# Designing an antibody Fv against a Campylobacterales phage tail assembly protein

Target sequence: MARKAKVIKFEEPIIVGGKEIKEVSMRVPKGKDLKAVSHIVDTHERDMTMVSNLCDLNATMNDFDEMDGKELQQLKKELIVFLT

Starting Fv, numbered sequentially along each chain: VH: QVQLQESGPGLVKPSETLSLTCAVSGYSISGDQSLGWIRQPPGKGLEWIGSIIGFEFTNYNPSLKSRVTISVDTSKNQFSLKLSSVTAADTAVYYCAGGLRGDLGKFNWGQGTLVTVSS VL: QSVLTQPPSVSAAPGQKVTISCSGSSSYFDLGLISWYQQLPGTAPKKLIYDASKRPSGIPDRFSGSKSGTSATLGITGLQTGDEADYYCGTVDENLIHVFGGGTKLEIK

Modelled complex:
């Protein structure tokens, strides 16, 4: 089974940088992706930064803070799956 | 056919370090696996000890964190557990386990090895 | 004391159906990454269910899983004497901490 990017389709679009996004493609994290966030102490900030990087979202923490809980949890779940 | 096999001393004295190795066959250990250790005291339930991904990204059970080290030796295709300052409460069957990160349905367990902590 | 609560035991006759529950605080269920394991006497655990309701290849569909709120359920239908085992639920939280339930012994009458 090949490890492939995960396409995540949202029931309701997320808003990032004022733009509606209906789906994202989350890359498989590599060692460099883990290292890029290793300095971040707050686990939530670390994980959301990694989500932004892996999905090429260029999102701010405020973008995630304003996101509906269902879509945020959908993103968080898929990240944790890749790290488990 | 993937196989994981635990090895190490079956008897460890209190206050010493429990040291186990898991030999992996069927694939070469890379940054793509989630590798971990689980234990089960005799007659009791399962307890996750910790996991390692990407060779250095470790997560440990908070109740054990101060005493646990998990590491990988790619040249021997093995990963290991060190649990320091053991007591009788650390007597258990120790399992290694692993699989590709993100493939939750394909996760292999070793057969387990009993480690007894006794004077 | 396990942070995921399971009944200590359940029993039923061959051919019947049982359910085994697993509950805990919301932080363990938010992601819904619930797994179930069967442990036959003297053997390593075997994964029956992952992601709350999915079966690994080779697991028959008489094993099923579901999740609602802070509770998960393993269902086993068409009980066979070979199903007599200990059953554990497990999950991972957003901090990558893995936990198991205390286990449930299934006795076949």
């Amino acid at each position: 089974m090949a490890r492939k990017a995960k396409v995540i389709k949202f029931e309701e679009p997320i808003i990032v940088g004022g733009k509606e996004i209906k789906e994202v493609s989350m890359r498989v994290p590599k060692g460099k992706d883990l290292k890029a966030v290793s300095h971040i102490v707050d686990t939530h900030e670390r994980d959301m930064t990694m989500v932004s990087n892996l999905c090429d979202l260029n999102a701010t923490m405020n973008d995630f803070d304003e996101m509906d809980g269902k879509e945020l949890q959908q993103l968080k779940k898929e990240l944790i799956v890749f790290l488990t | 056919q993937v196989q994981l096999q635990e090895s190490g001393p079956g008897l460890v004295k209190p206050s010493e370090t429990l040291s186990l190795t898991c030999a992996v066959s069927g694939y070469s250990i890379s940054g793509d696996q989630s590798l971990g250790w689980i234990r089960q005291p005799p007659g009791k339930g399962l307890e996750w000890i910790g996991s390692i991904i990407g060779f250095e990204f470790t997560n440990y059970n908070p109740s054990l964190k101060s005493r646990v080290t998990i590491s990988v030796d790619t040249s021997k295709n093995q990963f290991s557990l060190k649990l320091s300052s053991v007591t009788a409460a650390d007597t258990a069957v120790y399992y290694c386990a692993g699989g590709l990160r993100g493939d939750l349905g394909k996760f292999n367990w070793g057969q387990g090895t009993l480690v007894t902590v006794s004077s | 004391q396990s942070v995921l609560t399971q009944p200590p035991s359940v029993s039923a006759a061959p051919g019947q159906k049982v359910t085994i529950s697993c509950s805990g605080s919301s932080s363990y269920f938010d992601l819904g990454l619930i797994s179930w394991y069967q442990q036959l006497p003297g053997t390593a655990p075997k994964k029956l269910i992952y992601d709350a309701s999915k079966r690994p290849s080779g697991i028959p569909d008489r094993f099923s899983g579901s999740k609602s709120g802070t509770s998960a359920t393993l269902g086993i239908t068409g009980l066979q004497t070979g199903d007599e085992a200990d059953y554990y639920c497990g999950t991972v939280d957003e901090n990558l901490i893995h936990v198991f339930g205390g286990g449930t012994k299934l006795e076949i009458k």

All structures and binding outcomes here are computer predictions, not measurements.

## Variant 1

How does VH p.Phe57Ile / VL p.Leu33Phe / VL p.Leu96Pro compare with the starting design?

It ranks worse, so the start remains the current lead. VH Phe57 originally rests against target Leu34 and Arg46, while both VL leucines touch target Ile80. The swaps may spoil this hydrophobic fit, but no reliable pose emerges to show how.

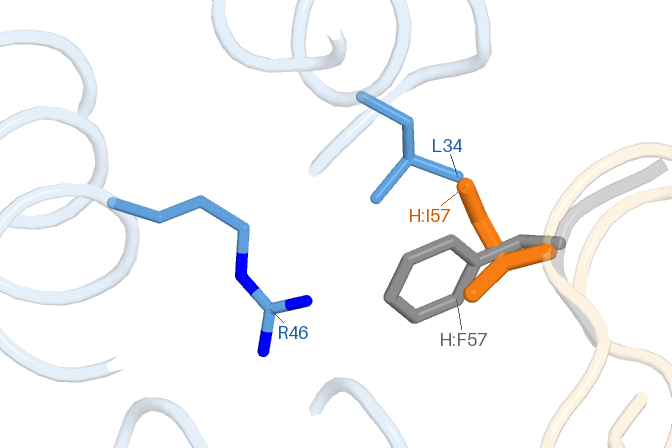
VH p.Phe57Ile is overlaid on the earlier pose near target Leu34 and Arg46, with old side chains gray, new ones orange and target residues blue. Throughout, dashed lines are the polar contacts of just the one model drawn; the text follows the consensus of the predictions, so the two can differ.

## Variant 2

What does VH p.Ile53Tyr / VL p.Asp30Asn do?

Predicted affinity increases, making this the current lead. VH Ile53 packs only against target Leu83; tyrosine also reaches Pro29 and Leu34 and hydrogen-bonds to Pro29's backbone. That reach plausibly outweighs lost backbone bonds, including the one from VL position 30 to target Gln73.

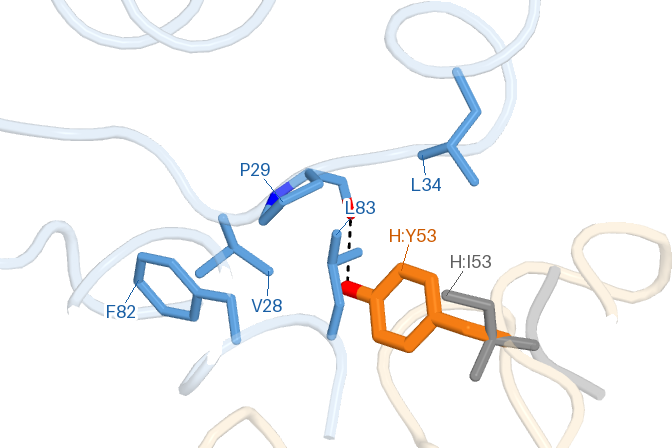
VH p.Ile53Tyr is shown with target Pro29, Leu34 and Leu83.

## Variant 3

What follows from VL p.Asp93Lys / VL p.Glu94Ser?

The modelled interaction gets weaker. Serine forfeits VL Glu94's packing and salt bridge with target Lys76, a likely cost. VL position 93 only grazes the target with either charge.

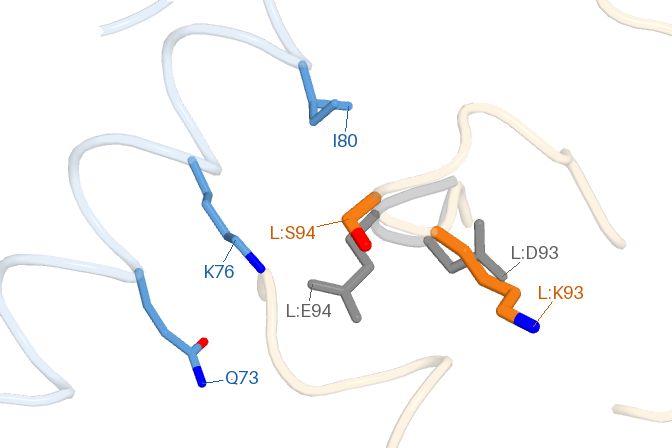
VL p.Asp93Lys / VL p.Glu94Ser appears beside target Lys76 and Ile80.

## Variant 4

How does VH p.Tyr53Val / VL p.Leu31Thr / VL p.Gly32Ser / VL p.Asn95Gly fare?

It is computed to be unfavorable. VH Val53 cannot reach target Pro29, and VL Thr31 keeps only Lys77 of leucine's target partners Gln73, Lys77 and Ile80. The pose moves, and the shorter side chains probably leave hydrophobic surface uncovered.

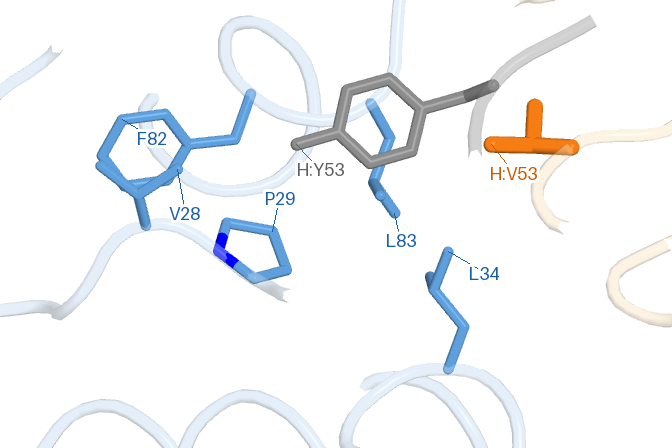
VH p.Tyr53Val is drawn with target Pro29, Leu34 and Leu83.

## Variant 5

What is the effect of VH p.Asp32Arg / VH p.Tyr53Ile / VL p.Glu94Tyr / VL p.Asn95Leu?

Predicted affinity decreases sharply. Reversing the charge of VH Asp32 removes its salt bridge to target Arg3, and VH Ile53 gives up target Pro29. In the shifted pose, VL Tyr94 trades its salt bridge for packing on target Gln73, Lys76 and Ile80, apparently without offsetting the losses.

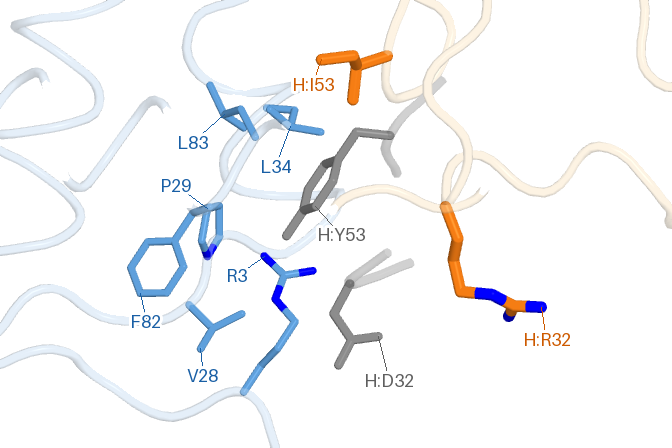
VH p.Asp32Arg / VH p.Tyr53Ile is shown near target Arg3, Pro29 and Leu83.

## Variant 6

Where does VH p.Gly31Leu / VL p.Asn30Ser / VL p.Leu96Ile rank?

It ranks worse than the current lead. VL Ile96 keeps leucine's contacts with target Ile80 and Leu83, and the other swaps are peripheral. The contacts offer no clear explanation, though VL Leu31 loses a backbone hydrogen bond to target Lys77.

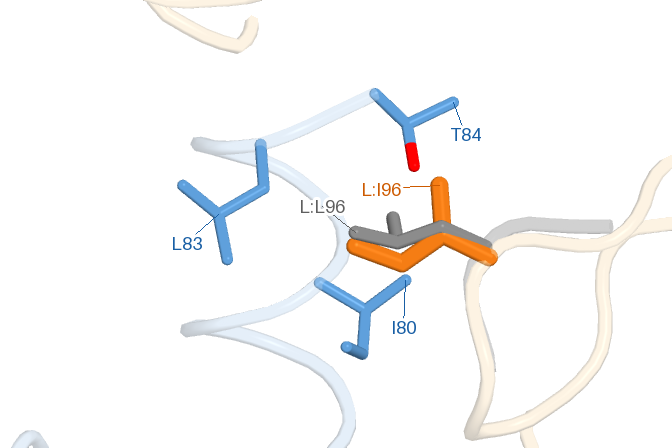
VL p.Leu96Ile sits beside target Ile80 and Leu83.

## Variant 7

What happens with VH p.Arg101Ala / VH p.Gly102Asp / VH p.Leu104Arg / VL p.Leu31Ile?

This variant is predicted to bind more weakly. In CDR-H3, VH positions 101 and 104 exchange packing on target Arg3, Val81 and Thr84 for backbone hydrogen bonds. VL Ile31 loses target Gln73 and the bond to Lys77. Reduced packing may be responsible, but no swap is isolated.

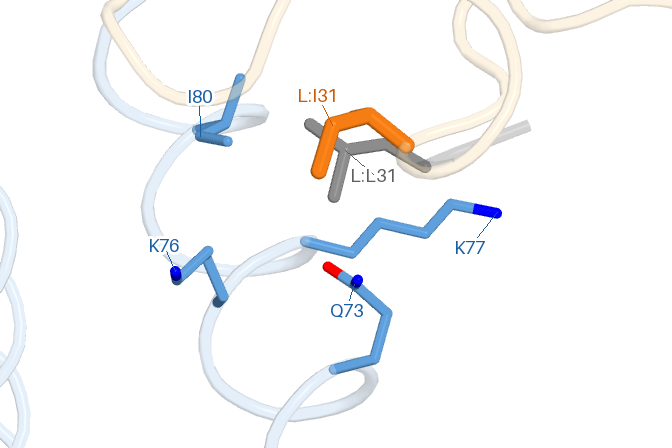
VL p.Leu31Ile appears with target Gln73, Lys77 and Ile80.

## Variant 8

What comes of VH p.Tyr53Leu / VL p.His98Tyr?

The modelled interaction gets much weaker. VL position 98 touches target Thr84 either way, but VH Leu53 loses target Pro29 and only brushes Leu34 and Leu83 as the pose shifts. This suggests that a smaller aliphatic side chain poorly replaces tyrosine's ring and hydroxyl.

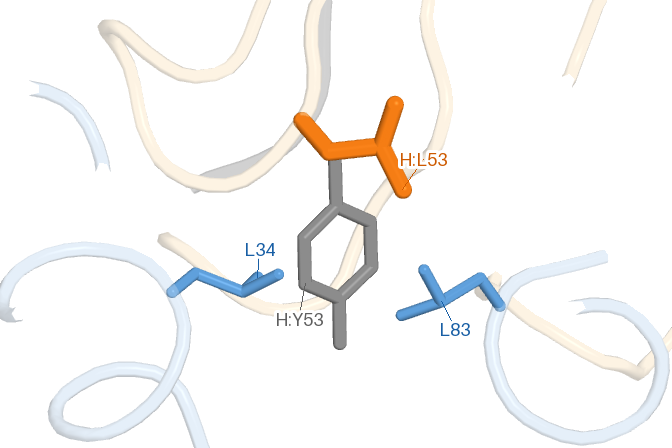
VH p.Tyr53Leu is shown near target Leu34 and Leu83, with the old binder overlaid on the new pose.

## Variant 9

How does VH p.Ser30Phe / VH p.Asp32Glu / VL p.Gly32Asn perform?

It ranks far worse. Glutamate keeps the charge that pairs VH Asp32 with target Arg3 but is longer, and the other swaps enlarge small residues at the interface's edge. Crowding is possible, though the pose is too uncertain to tell.

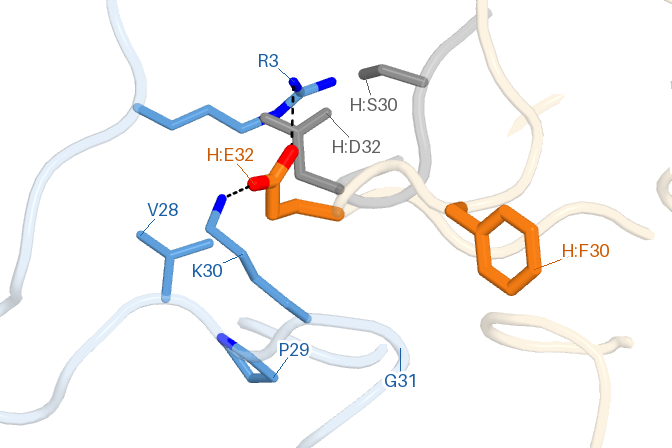
VH p.Ser30Phe / VH p.Asp32Glu is drawn near target Arg3 and Pro29.

## Variant 10

What does VH p.Phe57Trp / VL p.Leu33Phe do to predicted affinity?

It decreases steeply, and no dependable pose is found. In the current lead, VH Phe57 meets target Leu34 and Leu83, and VL Leu33 meets target Lys77, Ile80 and Val81. Either larger residue may not fit; both variants with VL Phe33 lack a settled pose.

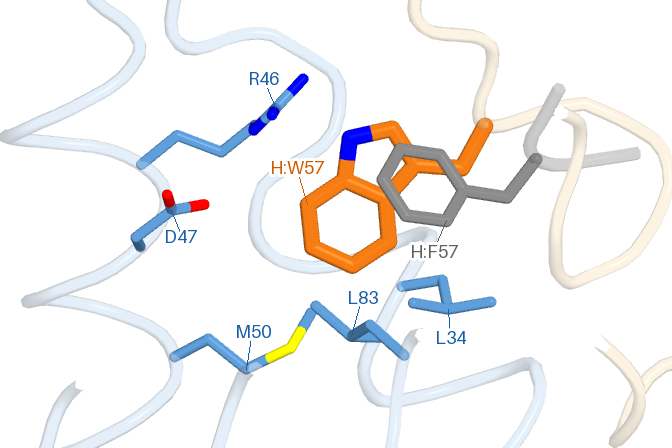
VH p.Phe57Trp appears with target Leu34, Arg46 and Leu83.

## Variant 11

What results from VH p.Phe57Tyr / VH p.Leu104Arg / VL p.Leu33Glu?

This variant is predicted to bind more tightly and becomes the current lead. In a shifted pose, VH Tyr57 keeps target Leu34 and Leu83, adds Val37, Arg46 and Met50, and hydrogen-bonds to Asp47. VH Arg104 hydrogen-bonds to target Val81's backbone and Thr84.

These gains seem to outweigh the loss of VL Leu33's packing and VH Tyr53's hold on target Pro29. VH Arg104 also appears in variant 7, so it is no guarantee by itself.

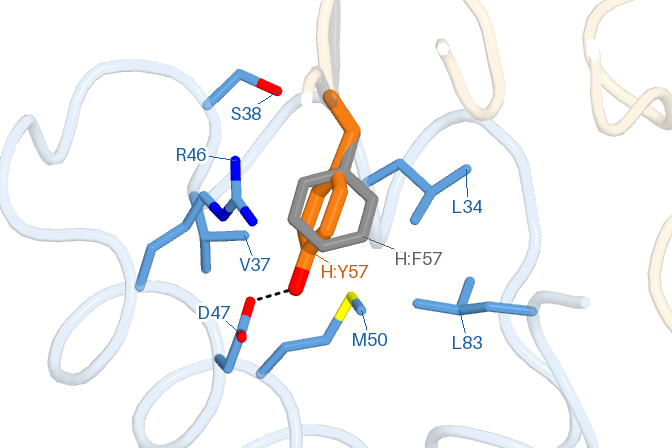
VH p.Phe57Tyr is shown with target Leu34, Val37, Arg46, Asp47 and Met50, with the old binder overlaid on the new pose.

## Variant 12

How does VH p.Ser34Val / VH p.Tyr57His / VH p.Gly102Thr compare?

It is computed to be strongly unfavorable and yields no trustworthy pose. Histidine may be too short and polar to replace VH Tyr57. Threonine could also disturb the backbone hydrogen bond between VH Gly102 and target Thr84.

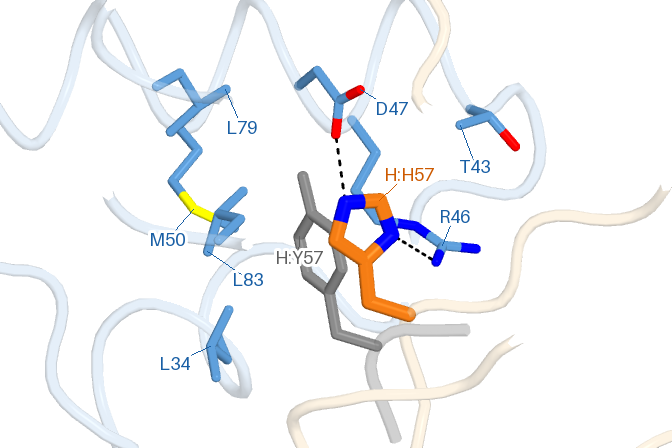
VH p.Tyr57His is drawn beside target Leu34, Asp47 and Met50.

## Variant 13

What is the outcome of VH p.Tyr53Asn / VH p.Gly102Tyr / VH p.Arg104Pro / VL p.Leu31Tyr?

Predicted affinity decreases greatly. With no credible pose, the cause is conjecture. Proline cannot donate VH Arg104's hydrogen bonds to target Val81 and Thr84, and tyrosine in place of VH Gly102 may obstruct the loop's close approach.

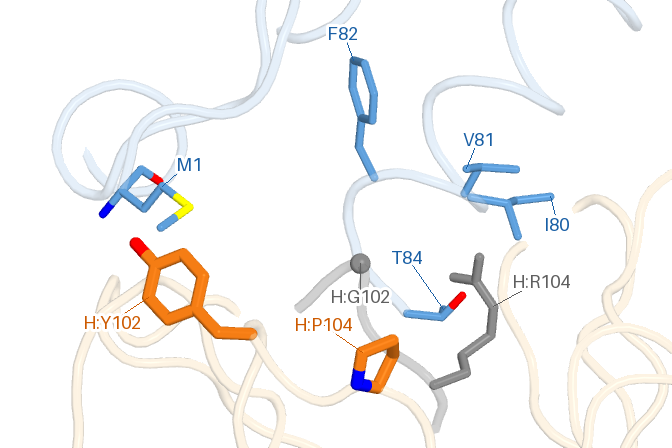
VH p.Gly102Tyr / VH p.Arg104Pro is overlaid on the earlier pose near target Val81 and Thr84.

## Variant 14

Where does VH p.Glu56Leu / VL p.Asn30Trp / VL p.Glu33Val / VL p.Glu94Leu land?

It ranks better and takes over as the current lead. VL Leu94 replaces the salt bridge to target Lys76 with packing on Gln73, Lys76 and Ile80. VL Trp30 trades a backbone bond to target Lys77 for packing on Gln73 and Lys77, while VH Leu56 settles against target Ser38. Together they probably bury more surface, since even lysine offers a long nonpolar stem.

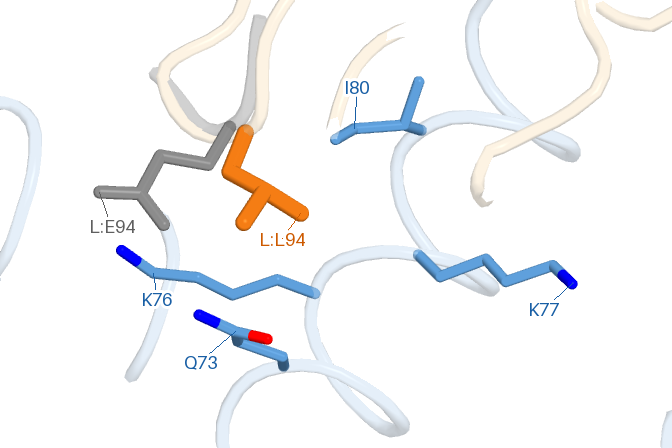
VL p.Glu94Leu appears with target Gln73, Lys76 and Ile80.

## Variant 15

What changes with VH p.Tyr53Ile / VH p.Tyr57Phe / VH p.Phe107Glu / VL p.Leu94Ser?

The modelled interaction gets far weaker. VH Phe57 preserves tyrosine's packing but has no hydroxyl for target Asp47. VH positions 53 and 107 both let go of target Thr84, and VL Ser94 retains only target Lys76. These losses likely add up.

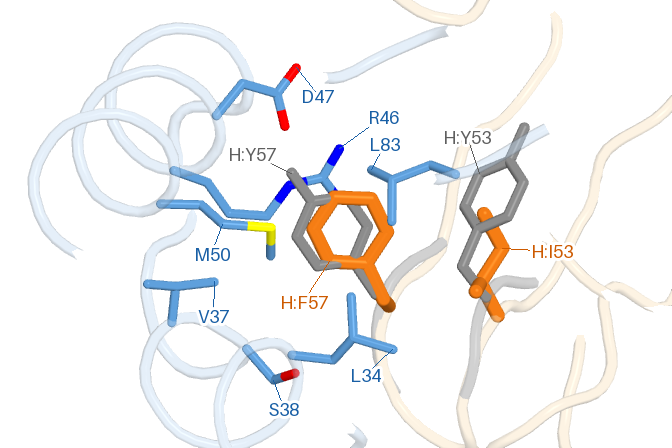
VH p.Tyr53Ile / VH p.Tyr57Phe is shown near target Leu34, Asp47 and Leu83.

## Variant 16

How does VH p.Tyr57Asp / VH p.Arg101Lys / VH p.Arg104Gly / VL p.Val92Ile fare?

It ranks much worse, without a convincing pose. Aspartate removes VH Tyr57's ring and may repel target Asp47, while glycine strips away VH Arg104's side chain. Lysine may not reproduce VH Arg101's bond to target Pro29's backbone.

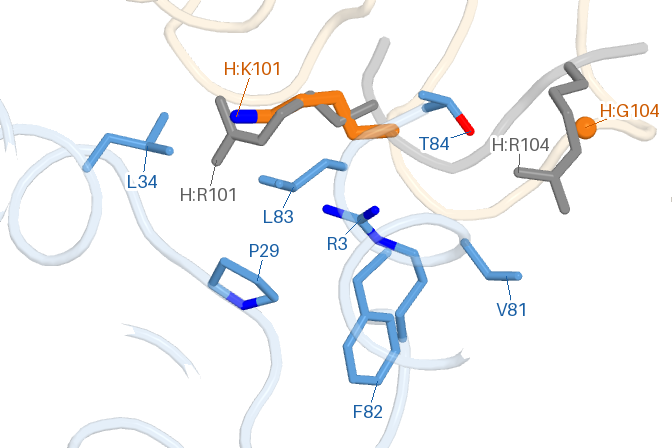
VH p.Arg101Lys / VH p.Arg104Gly is drawn with target Pro29, Val81 and Thr84.

## What the predictions favor

Variant 14 is the overall best, accumulating the swaps of variants 2, 11 and 14. It ranks far better than the start and has a confidently predicted interface.

Final sequence: VH: QVQLQESGPGLVKPSETLSLTCAVSGYSISGDQSLGWIRQPPGKGLEWIGSIYGFLYTNYNPSLKSRVTISVDTSKNQFSLKLSSVTAADTAVYYCAGGLRGDRGKFNWGQGTLVTVSS VL: QSVLTQPPSVSAAPGQKVTISCSGSSSYFWLGVISWYQQLPGTAPKKLIYDASKRPSGIPDRFSGSKSGTSATLGITGLQTGDEADYYCGTVDLNLIHVFGGGTKLEIK

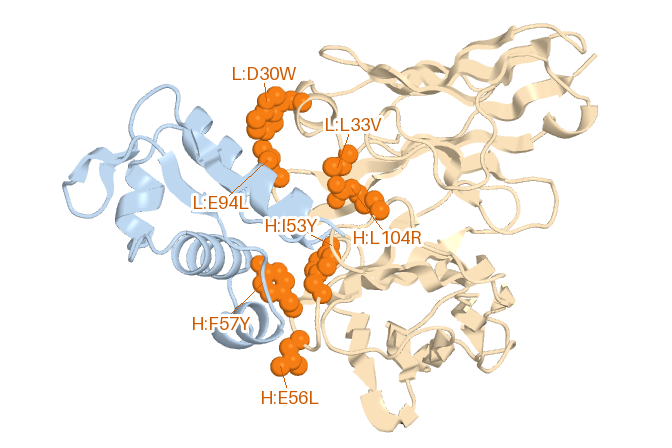
The final complex shows the target in pale blue, the binder in pale orange and side chains differing from the start as orange spheres.

Because swaps come in groups, individual preferences are inferences. The predictions favor tyrosine at VH 57, covering target Leu34, Val37, Arg46, Met50 and Leu83 while bonding to Asp47, and another at VH 53 against target Leu83. VH Thr58 and Asn59 add hydrogen bonds to target Arg46.

In CDR-H3, they favor VH Arg101, Gly102 and Arg104 for hydrogen bonds to target Pro29 and the tail from Val81 to Thr84, with VH Phe107 against Thr84. Along the target helix bearing Gln73, Lys76, Lys77 and Ile80, they favor hydrophobic cover from VL Trp30, Leu31, Leu94 and Leu96.

The poorer variants suggest avoiding smaller residues at VH 53 and 57, tryptophan at VH 57, any side chain at VH 102, phenylalanine at VL 33 and serine at VL 94.